# Minibinder mutants against a pyocin S6 family immunity protein

Target, a pyocin S6 family toxin immunity protein from Pseudomonas helleri: MGDANRELWRGSISVLPLNKSEVTMRLRLTGFFPESTGDDRVKFKFFIDDSLQNSALAIMRWTHLEEALCGEQALTPDQAALFAKLLDEPQIIDLTLFIGCVS

Starting binder, 92 residues: SNKLILILLNKVAEKLDDIIKELREKYKGKLSPEEAFSKIINALAEDFGGSRKFMELAAEITKEFKKKNPKSQEEAIEVIAETVKKFIEKQQ

The binder meets the target through helix 2, helix 3 and the loop between them. The site includes the target's strand residues Phe32 and Phe98, acidic Glu35 and Asp40, and a loop running from Leu69 to Gln73.

All structures and binding effects here are predicted rather than measured. Each mutant is compared with the template, the best design so far, and mutations are always in the binder.

## 1. p.Ile41Met/p.Met55Ala

This pair is predicted to be beneficial and becomes the template. On helix 3, Ala55 keeps methionine's packing against target Phe32 and Phe98 but leaves Glu72. On helix 2, Met41 only grazes target Cys70, which binder Asn42 now packs against. Less bulk at 55 may improve the fit, though neither mutation is tested alone.

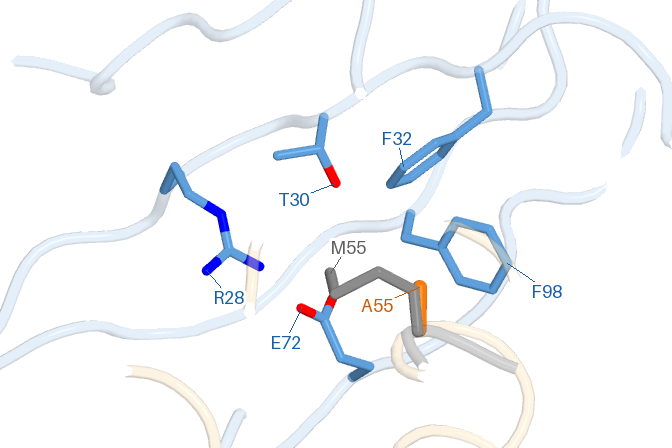
p.Met55Ala, old side chain gray and new orange, with target Phe32, Glu72 and Phe98 in blue. Dashes in these pictures mark polar contacts in a single prediction; the discussion ignores those that don't recur across predictions.

## 2. p.Gly50Ser/p.Ala58Thr

The mutant ranks far lower. Ser50, in the loop, preserves the backbone hydrogen bond with target Val42. Thr58, on helix 3, adds target Gly71 to alanine's contact with Glu72. Neither loses a contact, but branched threonine may crowd the target loop.

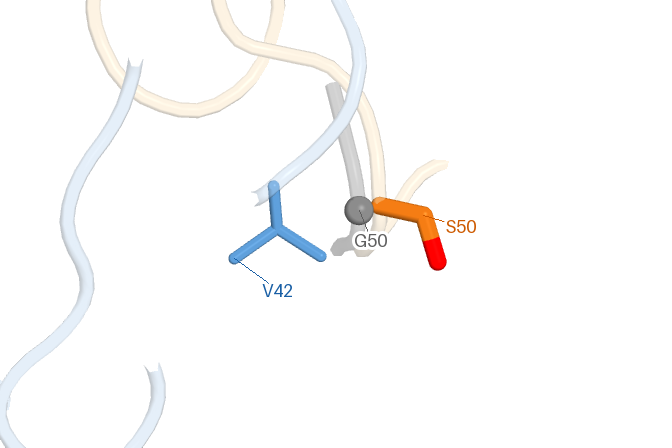
p.Gly50Ser beside target Val42.

## 3. p.Phe37His/p.Glu56Met

These mutations are predicted to be deleterious. His37, on helix 2, hydrogen-bonds to the backbone of target Leu69 but loses phenylalanine's packing on Gly71, and binder Asn42 leaves target Cys70. Met56 removes a negative charge near target Glu35, so poorer packing seems the likelier cost.

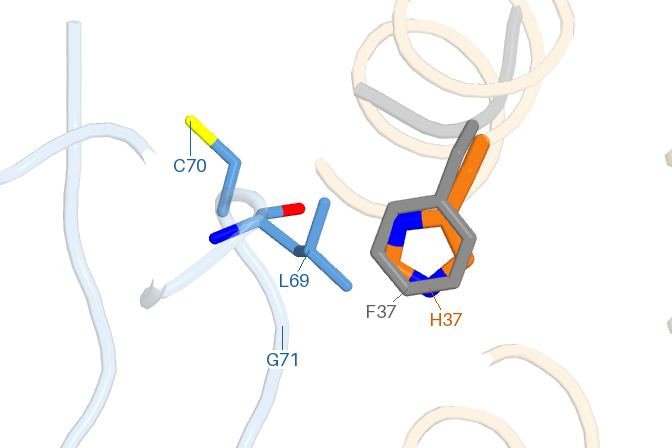
p.Phe37His with target Leu69, Cys70 and Gly71.

## 4. p.Gly50Val/p.Arg52His

The predicted effect is neutral. Val50 keeps the backbone bond to target Val42 and adds packing there. At the start of helix 3, His52 trades arginine's contact with target Glu35 for Thr96 and Phe98. Its hydrogen bonds to target Phe33 and Asp40 persist, which may explain the tolerance.

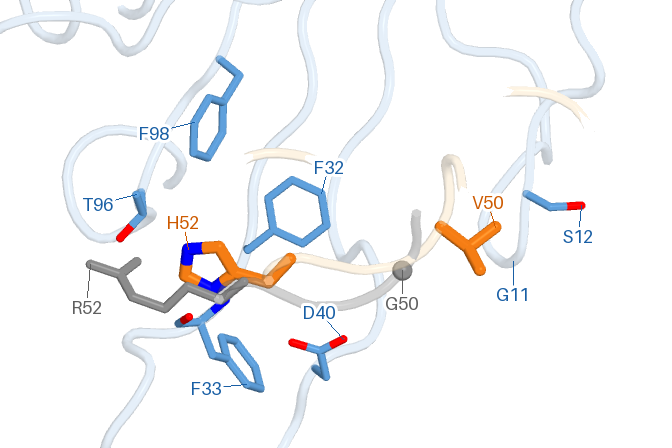
p.Arg52His and p.Gly50Val, with target residues including Phe32, Asp40 and Phe98.

## 5. p.Ser51Ala/p.Arg52Lys

This mutant is expected to be a much weaker binder. Ala51, in the loop, lacks the hydroxyl that hydrogen-bonds to target Asp40. Lys52 retains arginine's bonds to target Phe33 and Asp40 but leaves Glu35, and binder Lys53 loses its salt bridge to that glutamate. Poorer pairing with these acids plausibly accounts for the drop.

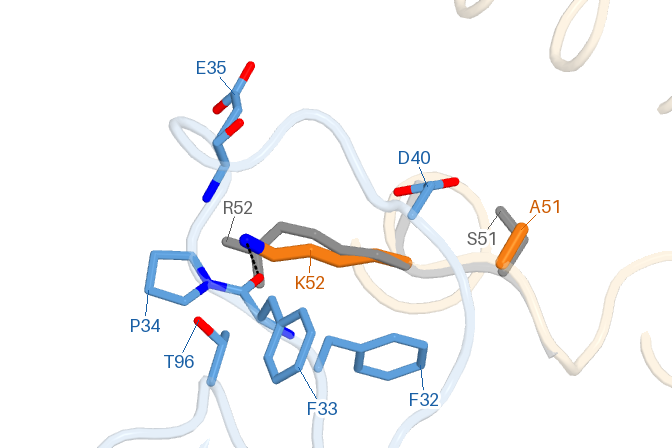
p.Arg52Lys and p.Ser51Ala near target Phe32, Glu35 and Asp40.

## 6. p.Asn42Gln/p.Ala59Val

The pair ranks higher and is carried forward, joining Met41 and Ala55 in the template. On helix 3, Val59 extends alanine's packing on target Glu72 and Phe98 to Gln73. Gln42 gives up asparagine's hydrogen bond to target Ser103 and only brushes Cys70. Valine's extra nonpolar surface is the more apparent gain, although its effect is not isolated.

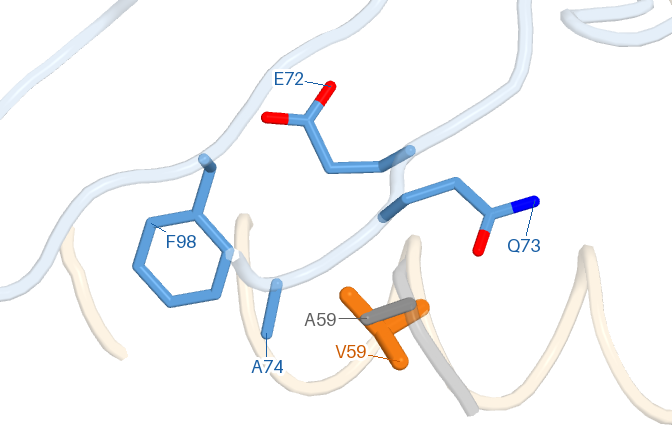
p.Ala59Val among target Glu72, Gln73, Ala74 and Phe98.

## 7. p.Gly49Ser/p.Thr62Ala

Weaker binding is expected. Ser49, in the loop, makes only glancing contacts. On helix 3, Ala62 rests on target Cys70, losing threonine's packing on Gly71 and its hydrogen bond to the Glu72 backbone. The binder shifts, and its Phe65 and Lys66 leave target Leu69, suggesting that Thr62 holds the helix in position.

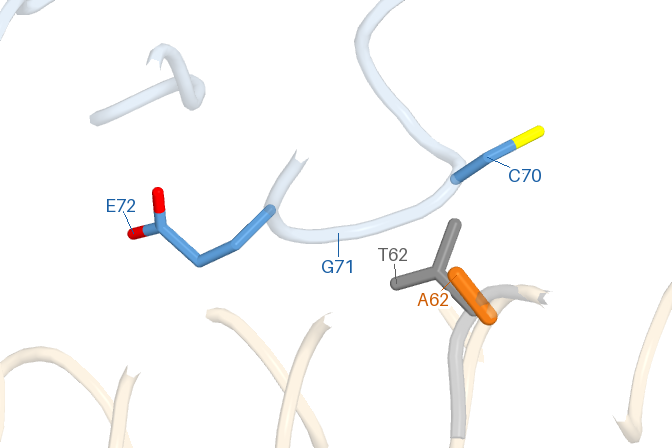
p.Thr62Ala beside target Cys70, Gly71 and Glu72.

## 8. p.Lys66Arg/p.Asn69Glu

The ranking is essentially unchanged, and the template stays. Late in helix 3, Arg66 packs on target Leu69 as lysine does, adding hydrogen bonds to Gln73 and the Glu67 backbone. These may gain little if they merely replace bonds to water. Binder position 69 has no stable target contact before or after.

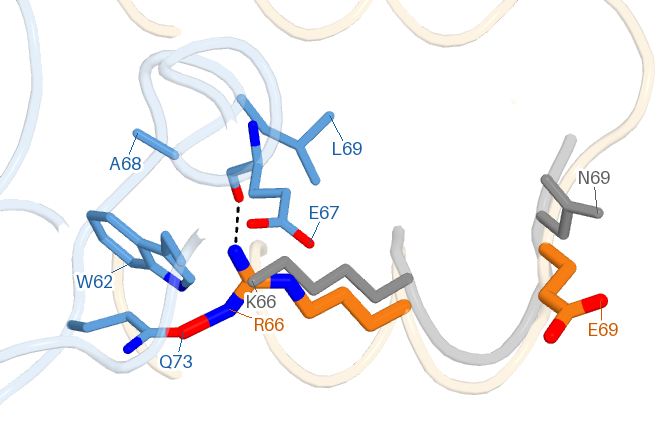
p.Lys66Arg and p.Asn69Glu, with target residues including Glu67, Leu69 and Gln73.

## 9. p.Phe37Met/p.Val59Thr

This combination ranks lower. Met37 only skims target Leu69 and Gly71, where the phenyl ring packs. Thr59 resembles valine in shape but is more polar, keeping target Glu72 while losing Gln73 and Phe98. Either loss of packing could be responsible.

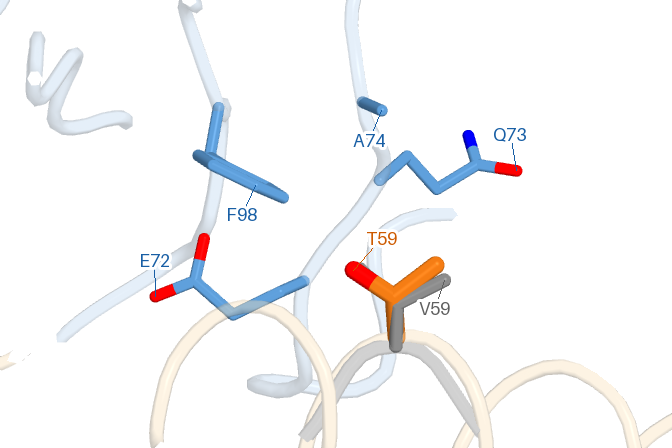
p.Val59Thr with target Glu72, Gln73, Ala74 and Phe98.

## 10. p.Ile5Thr/p.Arg52Lys

These mutations are predicted to be neutral. Position 5, on helix 1, has no lasting target contact. Lys52 keeps its bonds to target Phe33 and Asp40 but drops arginine's Pro34 and Glu35 contacts and Thr96 hydrogen bond. Binder Lys53 again loses its salt bridge. This points to p.Ser51Ala as the main cost in mutant 5, though the templates differ.

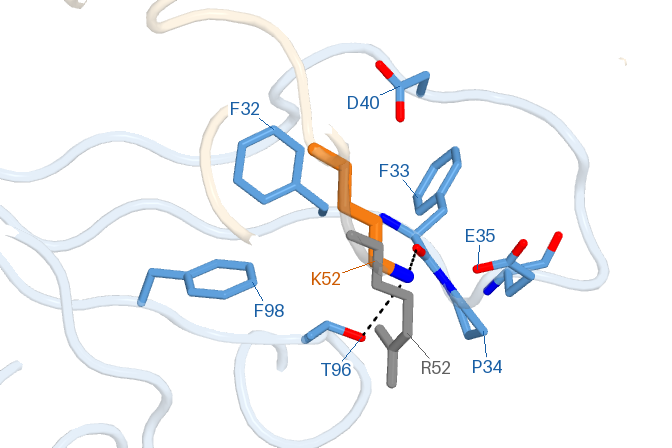
p.Arg52Lys near target Phe33, Glu35, Asp40 and Thr96.

## 11. p.Ala55Ile/p.Ala58Arg

The mutant is predicted to be strongly deleterious. Ile55 adds packing on target Thr30 and Glu72. Arg58 gains a salt bridge with target Glu72 and backbone contacts at Cys70 and Gly71, but approaches the like-charged Arg28. Meanwhile, binder residues 50 to 52 lose hydrogen bonds to target Val42 and Asp40, as though the added bulk levers them away.

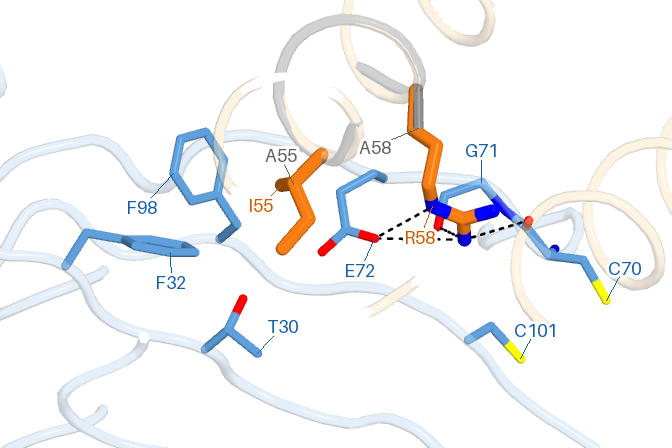
p.Ala55Ile and p.Ala58Arg near target Phe32, Glu72 and Phe98, with the old binder laid onto the new pose.

## 12. p.Gly50Arg/p.Glu56Val

This pair ranks level with the template. Like valine earlier, Arg50 keeps the backbone bond and packs on target Val42. Val56 removes the like-charge pairing with target Glu35 and just reaches Phe98, without evident benefit. The tolerance at 50 makes Thr58 the likelier problem in mutant 2.

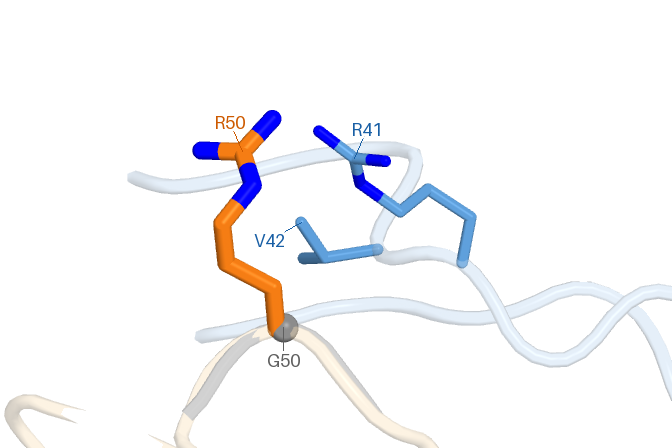
p.Gly50Arg beside target Arg41 and Val42.

## 13. p.Arg52Leu/p.Ala55Tyr

Much weaker binding is predicted. The binder cannot be placed reliably, so its new contacts are unknown. Leucine lacks arginine's side-chain hydrogen bonding, and tyrosine may be too large for alanine's place against target Phe32 and Phe98.

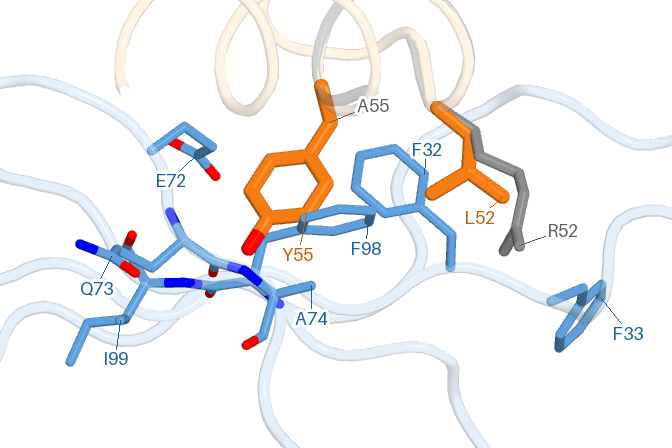
p.Arg52Leu and p.Ala55Tyr laid onto the earlier design's pose, near target Phe32, Phe33 and Phe98.

## 14. p.Leu8Val/p.Phe65Ile

The mutant ranks about the same. Val8, on helix 1, loses a marginal contact with target Asp40, and Ile65, on helix 3, loses the ring's packing on target Leu69. Both contacts appear dispensable.

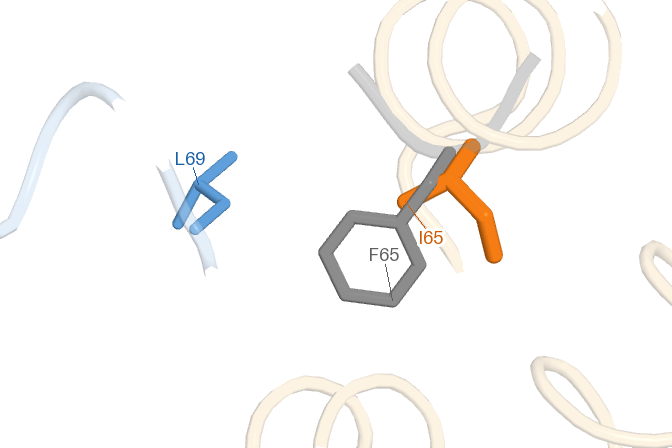
p.Phe65Ile and target Leu69.

## 15. p.Ala55Val/p.Ala58His

A weaker binder is expected. Val55 adds target Glu72 to its Phe32 and Phe98 contacts. His58 adds packing on target Gly71 and a hydrogen bond to the Cys70 backbone. Enlarging these alanines again adds contacts yet ranks lower, consistent with limited room on this face of helix 3.

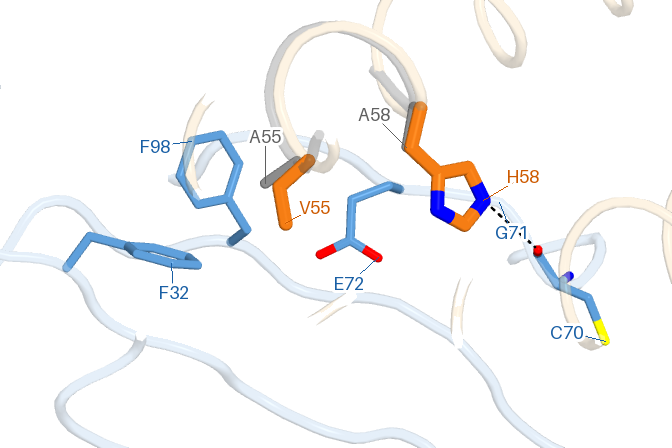
p.Ala55Val and p.Ala58His with target Phe32, Cys70, Glu72 and Phe98.

## 16. p.Val59Ala/p.Thr62Ile

This pair ranks much lower, with no dependable binding position. Ala59 gives up valine's bulk, and Ile62 cannot make threonine's hydrogen bond to the target Glu72 backbone. Earlier templates dock with Ala59, so isoleucine is the stronger suspect.

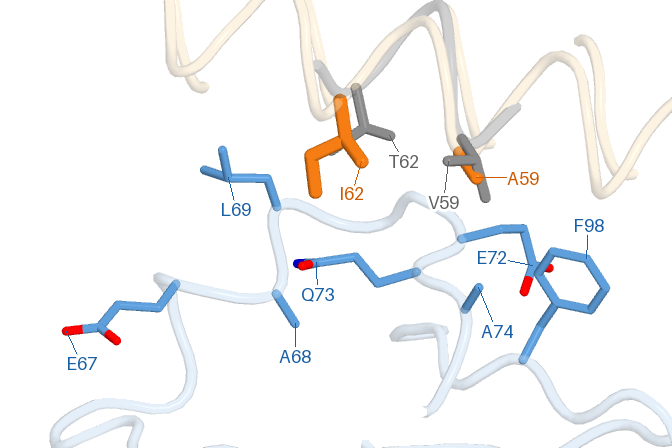
p.Thr62Ile and p.Val59Ala near target Leu69, Glu72, Gln73 and Phe98.

## 17. p.Arg52Met/p.Lys66Leu

The predicted effect is neutral, but the binder docks differently. Met52 abandons arginine's partners for target Arg61 and Asp78, while Leu66 leaves target Leu69 and grazes target Ser51 and Leu52. The similar ranking therefore says little about tolerance at the original site, and the template stays.

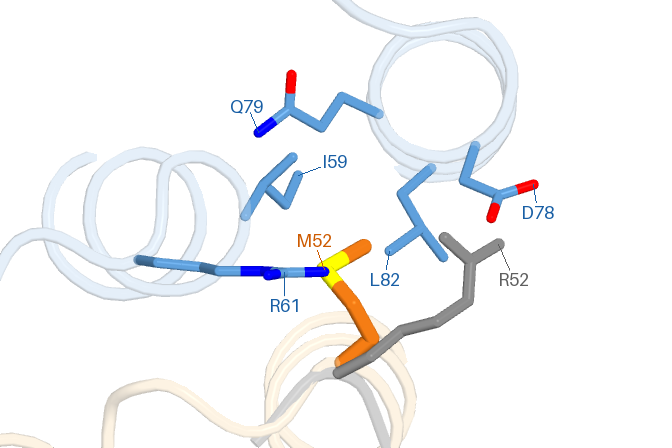
p.Arg52Met near target Arg61 and Asp78, with the old binder laid onto the new pose.

## Final design

Mutant 6 is the best overall, carrying p.Ile41Met/p.Asn42Gln/p.Met55Ala/p.Ala59Val. It ranks higher than the starting binder, and its interface is confidently predicted.

Sequence: SNKLILILLNKVAEKLDDIIKELREKYKGKLSPEEAFSKIMQALAEDFGGSRKFAELAVEITKEFKKKNPKSQEEAIEVIAETVKKFIEKQQ

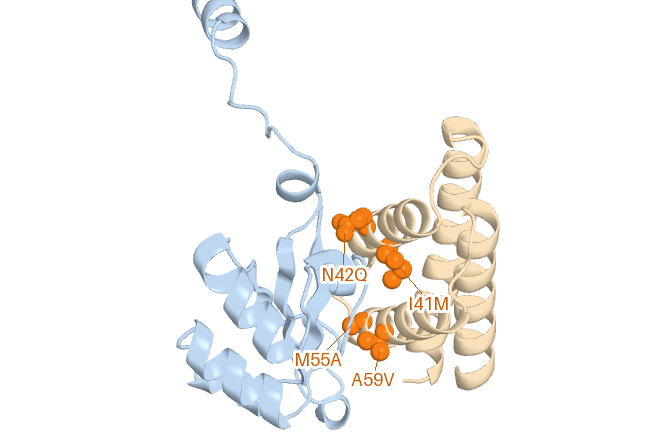
The final complex, target pale blue and binder pale orange, with side chains that differ from the start as orange spheres.

## What the target favors

The predictions favor a close-fitting helix 3, with alanine at 55 against target Phe32 and Phe98, alanine at 58 against target Glu72, and nonpolar valine at 59. Binder Thr62 supplies a hydroxyl for the target Glu72 backbone, while Phe37 lays its ring on target Leu69 and Gly71.

Opposite target Asp40, the predictions favor serine at 51, followed by a side chain at 52 able to hydrogen-bond: arginine, lysine or histidine. Binder position 50 bonds to target Val42 through its backbone and accepts varied side chains, and positions 56 and 65 also appear flexible in identity.

Because mutations come in pairs, these preferences are inferences. They argue against adding bulk at 55 or 58, removing the hydroxyl at 51 or 62, or weakening the packing at 37 or 59.